# Designing a minibinder against Campylobacter LolA

How can a small helical protein cover a surface made largely of β-strands, where oily side chains need shelter from water and polar groups need hydrogen-bond partners? This is the problem posed by LolA, the outer membrane lipoprotein carrier protein of Campylobacter.

Target sequence: MKKIAIIFSLAASLMGLDFNEIKSQIKTQNISGDFAQTKFLSGFNVEFKSYGKFELSQSELLYDTLSPIAVSIVINERGIFQKSGNQLIKIDQNFDKKLFLSIIKLDKAELEKEFIFKISGDKNNWKIELTPKNVLLKQIFTRILVGGDKFVRKIVLNEVSGDKTVNDFYNVK

Starting binder, 66 residues: EKMSKKEKKKKKKLEEALKEFIEFAKKNKKFAALFTIFGFSPDNDSKDSGVAILKNMLEKALAEAE

Here is the predicted structure of the unmutated complex.
């Protein structure tokens, strides 16, 4: 019993967290904070850095870039919009508008349709690796990494092209 | 520690291209928004992708540095 209990406890520790355990501890609505976005362009050894603020409600993300280019983006179930004062201007996209929301909200049901999960770390420093399932996503992404603690802190988009986009979220409440 | 003269020229040209892209994007807020969210388009024929525009400007800058 004690040897079995020790092995079982160690095995549970080595297995890490599952998605539901991460999801249960994460605040995913009425969140606001700062972001830094870094785009790495393959073949140029160039980084493009942006900074701004974000607000996440239950169904809407405001992504308010302040530097170097001031632009406000709203993402919700109706689409992706540039915010101009009180007006929302729908912007064209060839990308699933729900994907970014599903990642930042850790929407398991939506993500399972498109990705295989690999989870590591502990509740204070967890990581989820998303590997595309379907042919269309496999042509765009090699993998997506999401990490955090009580909040989502980092989303990394790795592209087949070799390009990479890193979103860092900080000062999150 | 020491960059060659050629490497300094390439870095300067790339920095100039980034500044040009920033000024372009300031005048084209729709593109700026797409660059933030959809800089990597899933359809490879998008000439108007913000990343494609930036990459073309960087390619031109490197060619000028040679």
């Amino acid at each position: 019993m004690k040897k079995i209990a020790i092995i079982f406890s160690l095995a549970a520790s080595l297995m890490g967290l599952d998605f539901n355990e991460i999801k249960s501890q994460i605040k995913t609505q009425n969140i606001s904070g700062d972001f830094a976005q870094t785009k790495f362009l393959s073949g140029f050894n160039v980084e493009f850095k942006s900074y701004g603020k974000f607000e996440l409600s239950q169904s809407e993300l405001l992504y308010d870039t302040l530097s170097p280019i001031a632009v406000s983006i709203v993402i919700n179930e109706r689409g992706i919009f540039q915010k101009s004062g009180n007006q929302l201007i729908k912007i064209d996209q060839n990308f699933d508008k729900k994907l970014f929301l599903s990642i930042i909200k850790l929407d398991k049901a939506e993500l399972e349709k498109e990705f295989i999960f690999k989870i590591s770390g502990d509740k204070n420093n967890w990581k989820i690796e998303l590997t595309p399932k379907n042919v269309l996503l496999k042509q765009i992404f090699t993998r997506i990494l999401v990490g955090g603690d009580k909040f989502v802190r980092k989303i990394v988009l790795n592209e087949v092209s070799g390009d990479k986009t890193v979103n860092d979220f900080y000062n999150v409440k | 520690e020491k960059m060659s003269k050629k490497e300094k020229k390439k870095k300067k040209k790339l920095e100039e291209a980034l500044k040009e892209f920033i000024e372009f994007a300031k005048k084209n807020k729709k593109f700026a928004a797409l660059f933030t969210i959809f800089g990597f388009s899933p359809d490879n024929d998008s000439k108007d992708s913000g990343v494609a525009i930036l990459k073309n400007m960087l390619e031109k800058a490197l060619a000028e540095a040679e």

All structures and binding outcomes here are computed predictions, with nothing measured experimentally. Each variant changes the binder and is compared with the parent sequence, the best design so far.

## F35Y and L62A

Problem: What happens with F35Y in helix 2 and L62A in helix 3?

Solution: The predicted effect is negative. The tyrosine still rests against target Lys39 and Phe48 but loses the backbone hydrogen bond to Lys39, while the alanine gives up target Phe44. Either loss could matter.

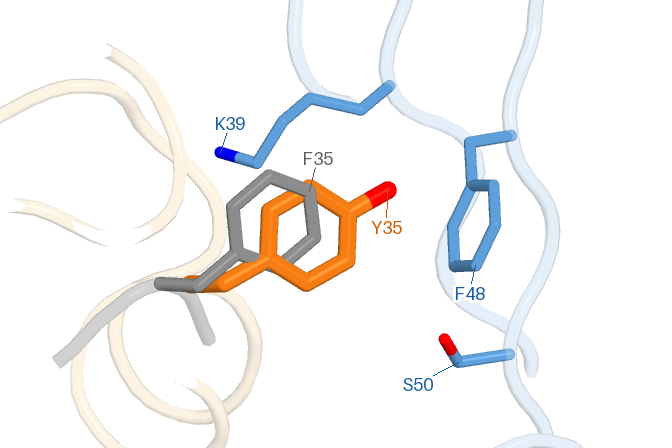
F35Y beside target Lys39, Phe48 and Ser50, with the old side chain gray, the new one orange and target residues blue. The close-ups each come from a single predicted structure, whose polar contacts are dashed; some don't hold up in repeat predictions, and the text doesn't count them.

## F38A, F40Y, D43E and L58A

Problem: How do the loop changes F38A, F40Y and D43E fare with L58A in helix 3?

Solution: Together they have a negative predicted effect. Binder position 40 loses its packing against target Phe141, Leu157 and Glu159, and position 58 loses target Val46, suggesting that less nonpolar surface is buried.

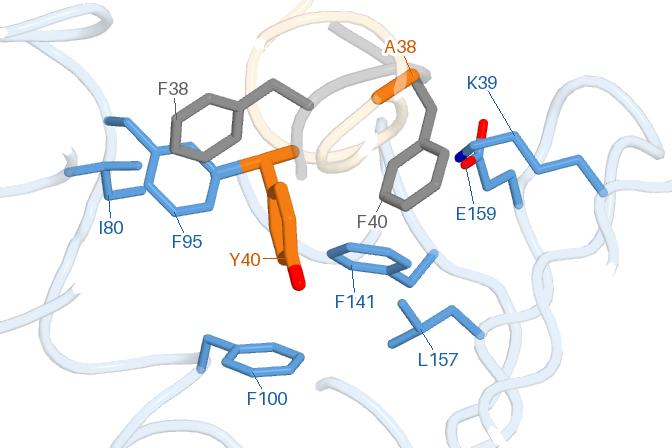
F38A and F40Y near target Phe95, Phe141, Leu157 and Glu159.

## A32L, F35M, F38M and L58F

Problem: What follows from A32L and F35M in helix 2, F38M in the loop and L58F in helix 3?

Solution: The prediction is strongly negative. The binder cannot be placed reliably, so contacts offer no explanation.

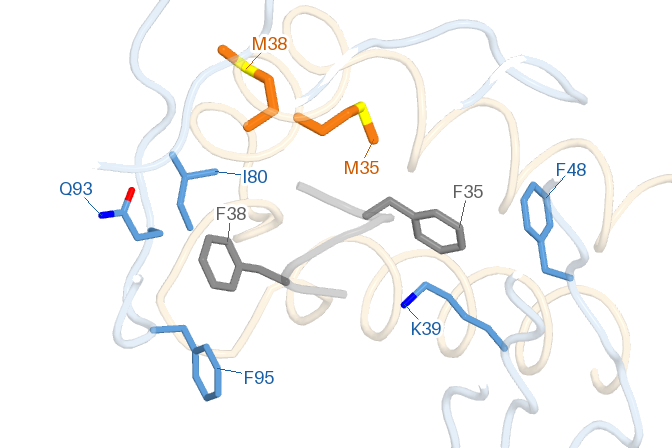
F38M and F35M, overlaid on the parent's pose, near target Lys39, Phe48 and Phe95.

## T36L and F38P

Problem: What do T36L, ending helix 2, and F38P, in the following loop, do together?

Solution: Their predicted effect is positive, and this variant becomes the parent sequence. Where phenylalanine only grazes target Phe95, proline nestles against target Tyr63, Ile75 and Phe100, with a backbone hydrogen bond to Asn167. Its compact ring may hold the loop in a shape that fits this hydrophobic patch. The leucine keeps the backbone bond to target Gln37 and trades Tyr63 and Ile73 for Thr65. Neither change can be credited alone.

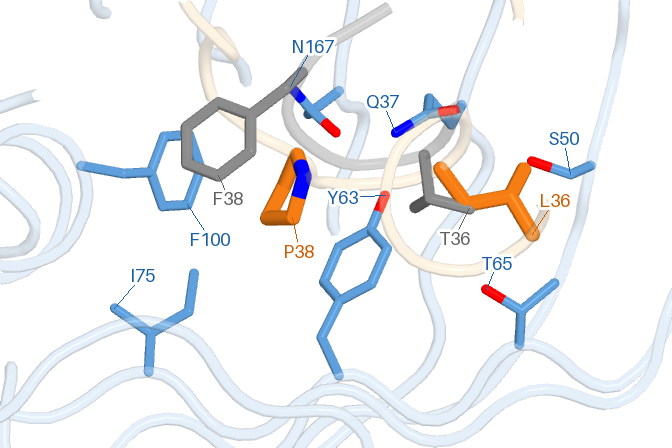
F38P and T36L, with the old binder overlaid on the new pose, near target Tyr63, Thr65, Ile75 and Phe100.

## A25F, A32W, L34F and K55I

Problem: What comes of A25F, A32W, L34F and K55I, spread over all three helices?

Solution: A strongly negative effect is predicted, with no dependable binding arrangement. Three added aromatic side chains may crowd the interface, and isoleucine cannot keep lysine's salt bridge to target Asp163.

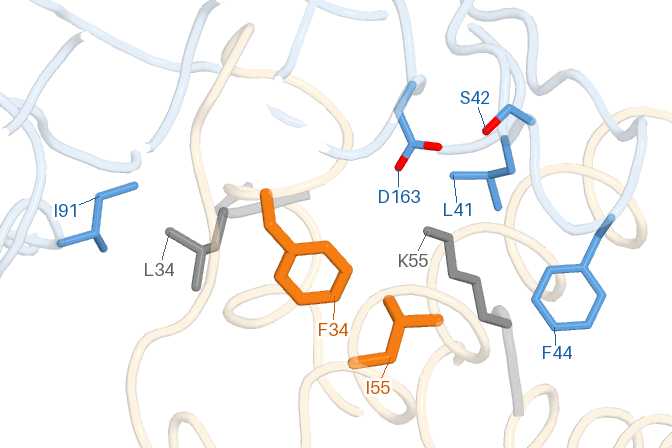
L34F and K55I near target Phe44, Ile91 and Asp163.

## F40A and D43F

Problem: How does the loop respond to F40A and D43F?

Solution: The predicted effect is neutral, and the parent sequence stays. Alanine retains target Phe141 while losing Ile140 and Glu159, and binder position 43 has no stable partner either way. A ring at position 40 appears dispensable in this pairing.

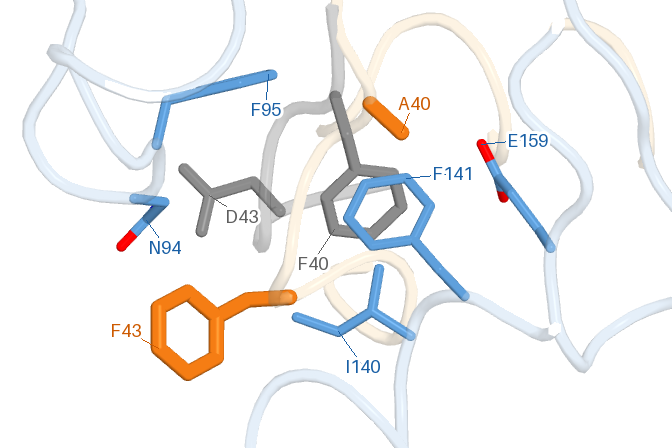
F40A and D43F near target Phe95, Ile140, Phe141 and Glu159.

## P42R and L62F

Problem: What about P42R in the loop with L62F in helix 3?

Solution: The prediction is negative. Arginine loses proline's contact with target Phe95, and phenylalanine loses leucine's with target Phe44. A larger side chain does not guarantee more contact.

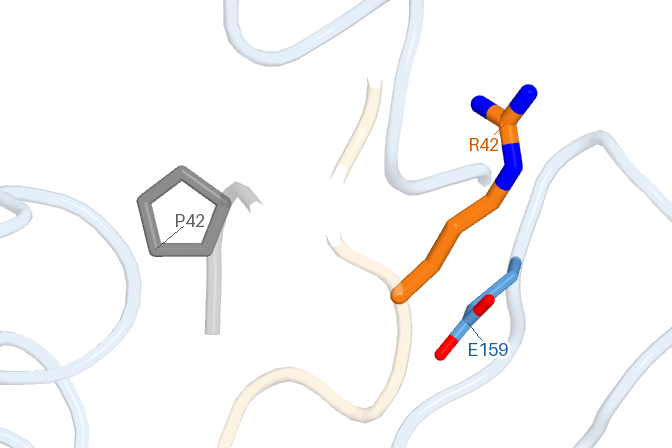
P42R near target Glu159, with the old binder overlaid on the new pose.

## F35P and K55P

Problem: What happens when F35P and K55P enter helices 2 and 3?

Solution: The predicted effect is strongly negative, and no trustworthy complex emerges. Proline lacks the amide hydrogen that helices use, so it may distort both segments. The changes also remove the side chains that meet target Phe48 and Asp163.

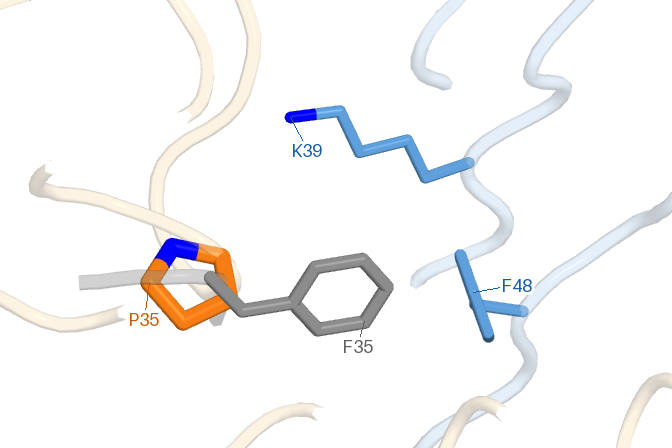
F35P beside target Lys39 and Phe48.

## K29Y, F35Y, L36F and P38V

Problem: How do K29Y, F35Y and L36F in helix 2 combine with P38V in the loop?

Solution: They give a strongly negative prediction. All four positions lose their hydrogen bonds, to target Ala70, Lys39, Gln37 and Asn167 respectively. Valine also leaves proline's hydrophobic patch for target Phe95, suggesting that the segment sits differently.

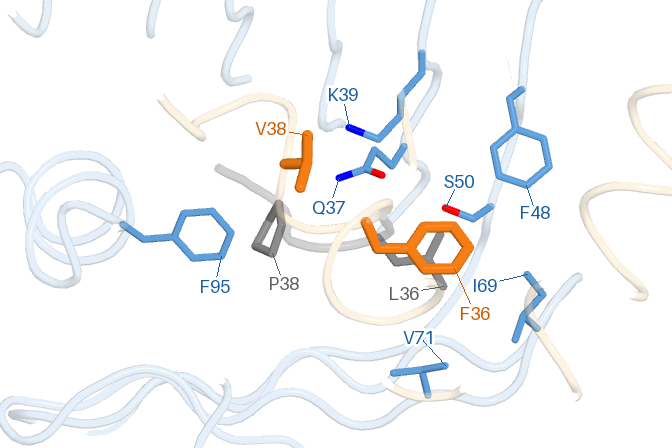
L36F and P38V near target Gln37, Phe48, Ser50, Ile69 and Phe95.

## L14F, L18Q, A25L and E59K

Problem: How do L14F, L18Q and A25L in helix 1 combine with E59K in helix 3?

Solution: The effect is predicted to be positive, and all four enter the parent sequence. Binder Phe14 lies against target Phe44 and Val46, which leucine only brushes. Binder Gln18, Leu25 and Lys59 keep their predecessors' partners, target Val46, Ile69 and Phe44 respectively. Elsewhere, binder Ile37 gains a backbone hydrogen bond to target Gln37, and binder Ile22 and Ala33 reach target Ile69 and Ile91. Fuller packing may explain the gain, though no single change is isolated.

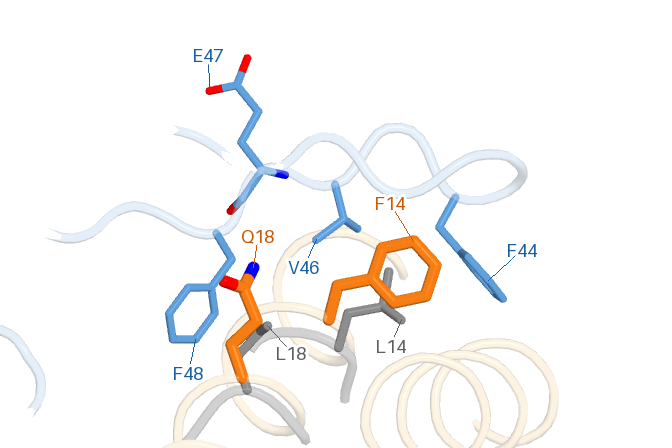
L18Q and L14F near target Phe44, Val46, Glu47 and Phe48.

## F35D and L36N

Problem: What do the polar changes F35D and L36N do in helix 2?

Solution: Their predicted effect is negative. Packing against target Phe48, Thr65 and Val71 disappears, along with backbone bonds to Lys39 and Gln37. Aspartate might seem a natural partner for that lysine, but no salt bridge appears.

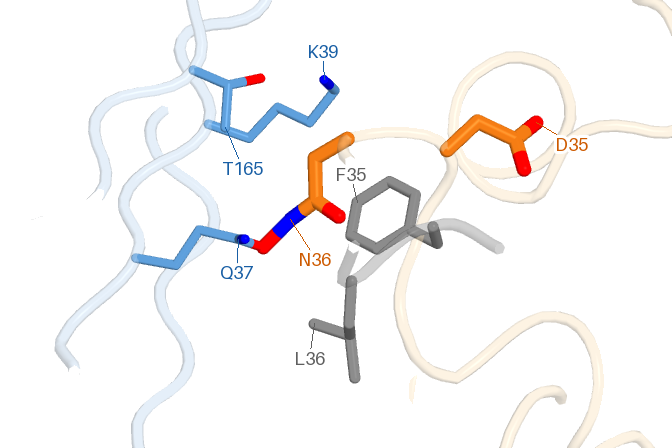
L36N and F35D near target Gln37, Lys39 and Thr165, with the old binder overlaid on the new pose.

## F14A and P38L

Problem: Where do F14A in helix 1 and P38L in the loop lead?

Solution: They lead to a strongly negative prediction. Alanine loses target Phe44 and scarcely reaches Val46. Leucine, like valine earlier, meets target Phe95 in place of proline's partners, so hydrophobicity alone seems insufficient at binder position 38.

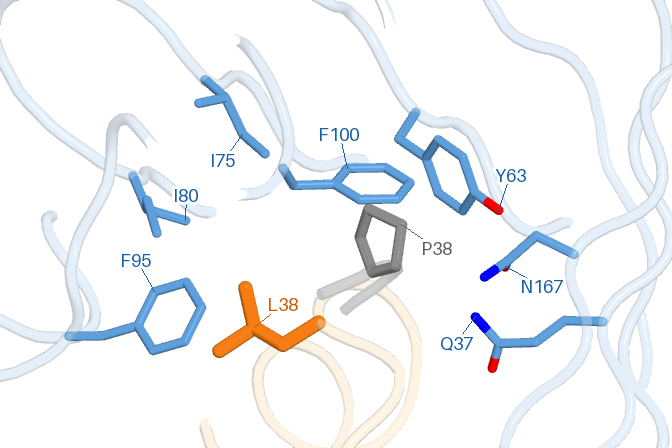
P38L near target Tyr63, Ile75, Phe95 and Phe100.

## L34F, V51F, L54F and K55T

Problem: What results from L34F in helix 2 with V51F, L54F and K55T in helix 3?

Solution: The predicted effect is strongly negative. The new rings add contacts with target Gln93, Leu41 and Phe48, but threonine loses Leu41 and the Asp163 salt bridge. Binder Ile37 also loses its backbone bond. The extra packing apparently cannot compensate.

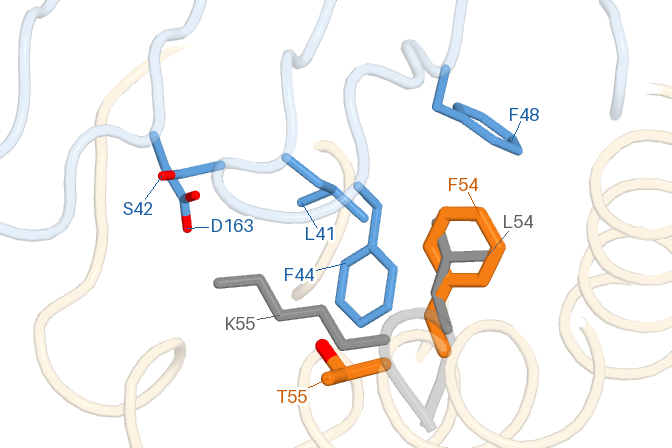
K55T and L54F near target Leu41, Phe44, Phe48 and Asp163.

## L34M and L58F

Problem: How do L34M in helix 2 and L58F in helix 3 fare?

Solution: The prediction comes out negative. Phenylalanine adds target Leu41, but methionine only skims target Ile91, and binder Ile37 loses its bond to target Gln37. A local gain may come at the cost of fit elsewhere.

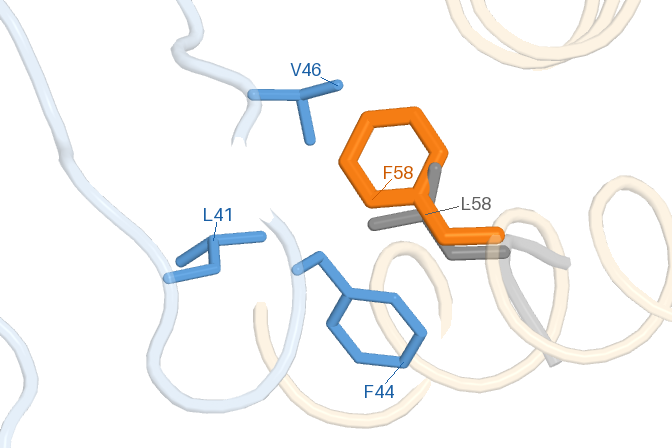
L58F beside target Leu41, Phe44 and Val46.

## Q18I, I22M, L36Q and P38F

Problem: What if Q18I and I22M in helix 1 accompany L36Q in helix 2 and P38F in the loop?

Solution: A strongly negative effect is predicted. Binder Gln36 adds hydrogen bonds to target Ser50 and Thr65, which may not repay the cost of taking its amide out of water. Binder Phe38 keeps target Tyr63 and Phe100, but swaps Ile75 for Leu157 and moves its backbone bond from Asn167 to Thr165, hinting at a shifted loop.

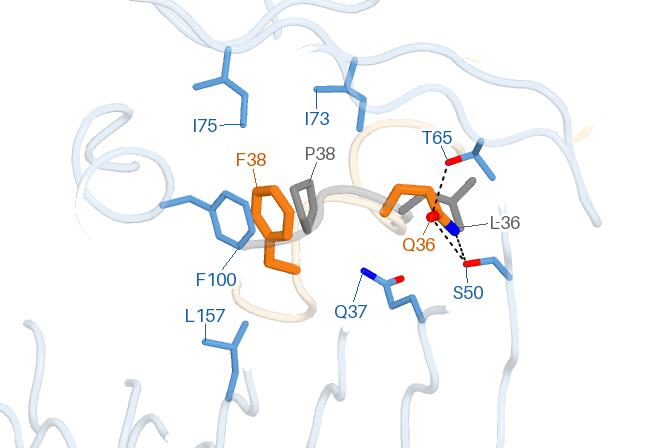
P38F and L36Q near target Ser50, Thr65, Phe100 and Leu157.

## L36V and V51H

Problem: What follows from L36V in helix 2 and V51H in helix 3?

Solution: The predicted effect is negative. Histidine gains a hydrogen bond to target Lys39, while valine keeps target Gln37 and Val71 but loses Thr65. Valine's shorter, β-branched side chain may suit this helical position less well than leucine's.

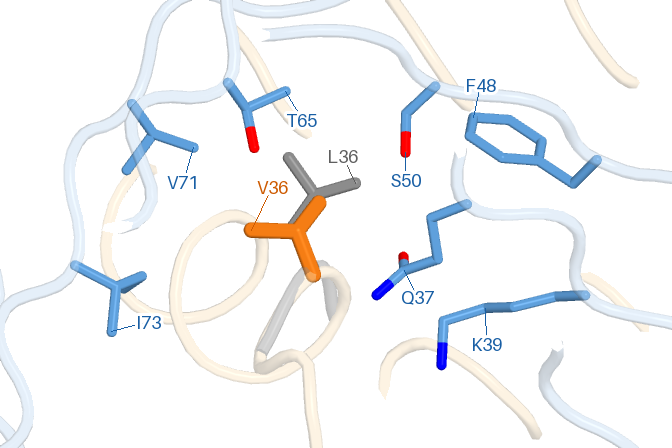
L36V near target Gln37, Thr65 and Val71.

## L34F and K55G

Problem: What happens with L34F in helix 2 and K55G in helix 3?

Solution: The prediction is strongly negative. Phenylalanine still meets target Ile91, but glycine loses target Leu41 and the Asp163 salt bridge, and may loosen its helix. Losing lysine is a plausible cause, although L34F could contribute.

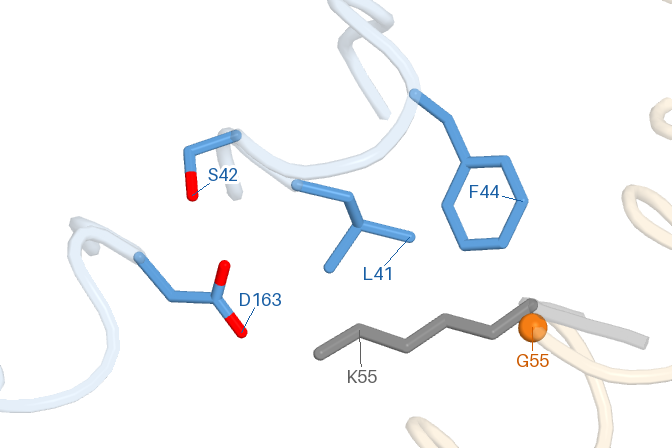
K55G near target Leu41, Phe44 and Asp163.

## What LolA wants from a binder

The best design by prediction carries T36L and F38P together with L14F, L18Q, A25L and E59K.

Final sequence: EKMSKKEKKKKKKFEEAQKEFIEFLKKNKKFAALFLIPGFSPDNDSKDSGVAILKNMLKKALAEAE

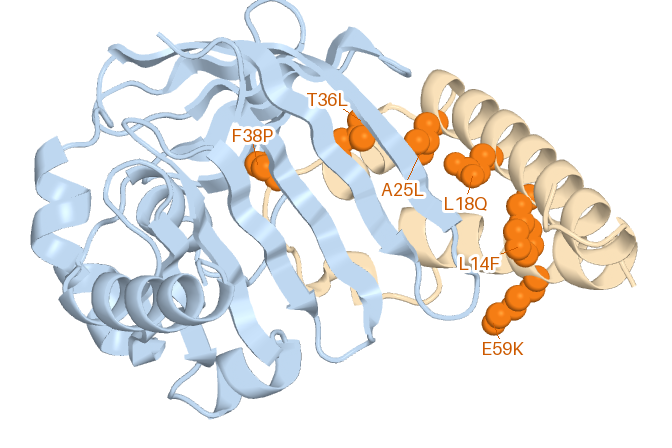
The final complex, with the target pale blue, the binder pale orange and side chains that differ from the start as orange spheres.

At the center of the interface, the predictions favor binder Phe35, Leu36, Ile37 and Pro38. This stretch combines nonpolar packing with backbone hydrogen bonds to target Lys39, Gln37 and Asn167, and seats proline against target Tyr63, Ile75 and Phe100. Further along the loop, binder Pro42 covers target Phe95, while position 40 seems able to accept a small side chain.

On the flanks, they favor hydrophobic side chains at binder positions 14 and 58 against target Phe44 and Val46, and at 21, 22 and 25 along target Phe48 and Ile69. They also favor keeping binder Leu34 against target Ile91 and the positive charge of binder Lys55 beside target Asp163.

The predictions disfavor prolines within helices, polar replacements at binder positions 35 and 36, replacing Pro38, and added bulk that costs existing hydrogen bonds. Because every variant combines changes, each of these preferences remains an inference.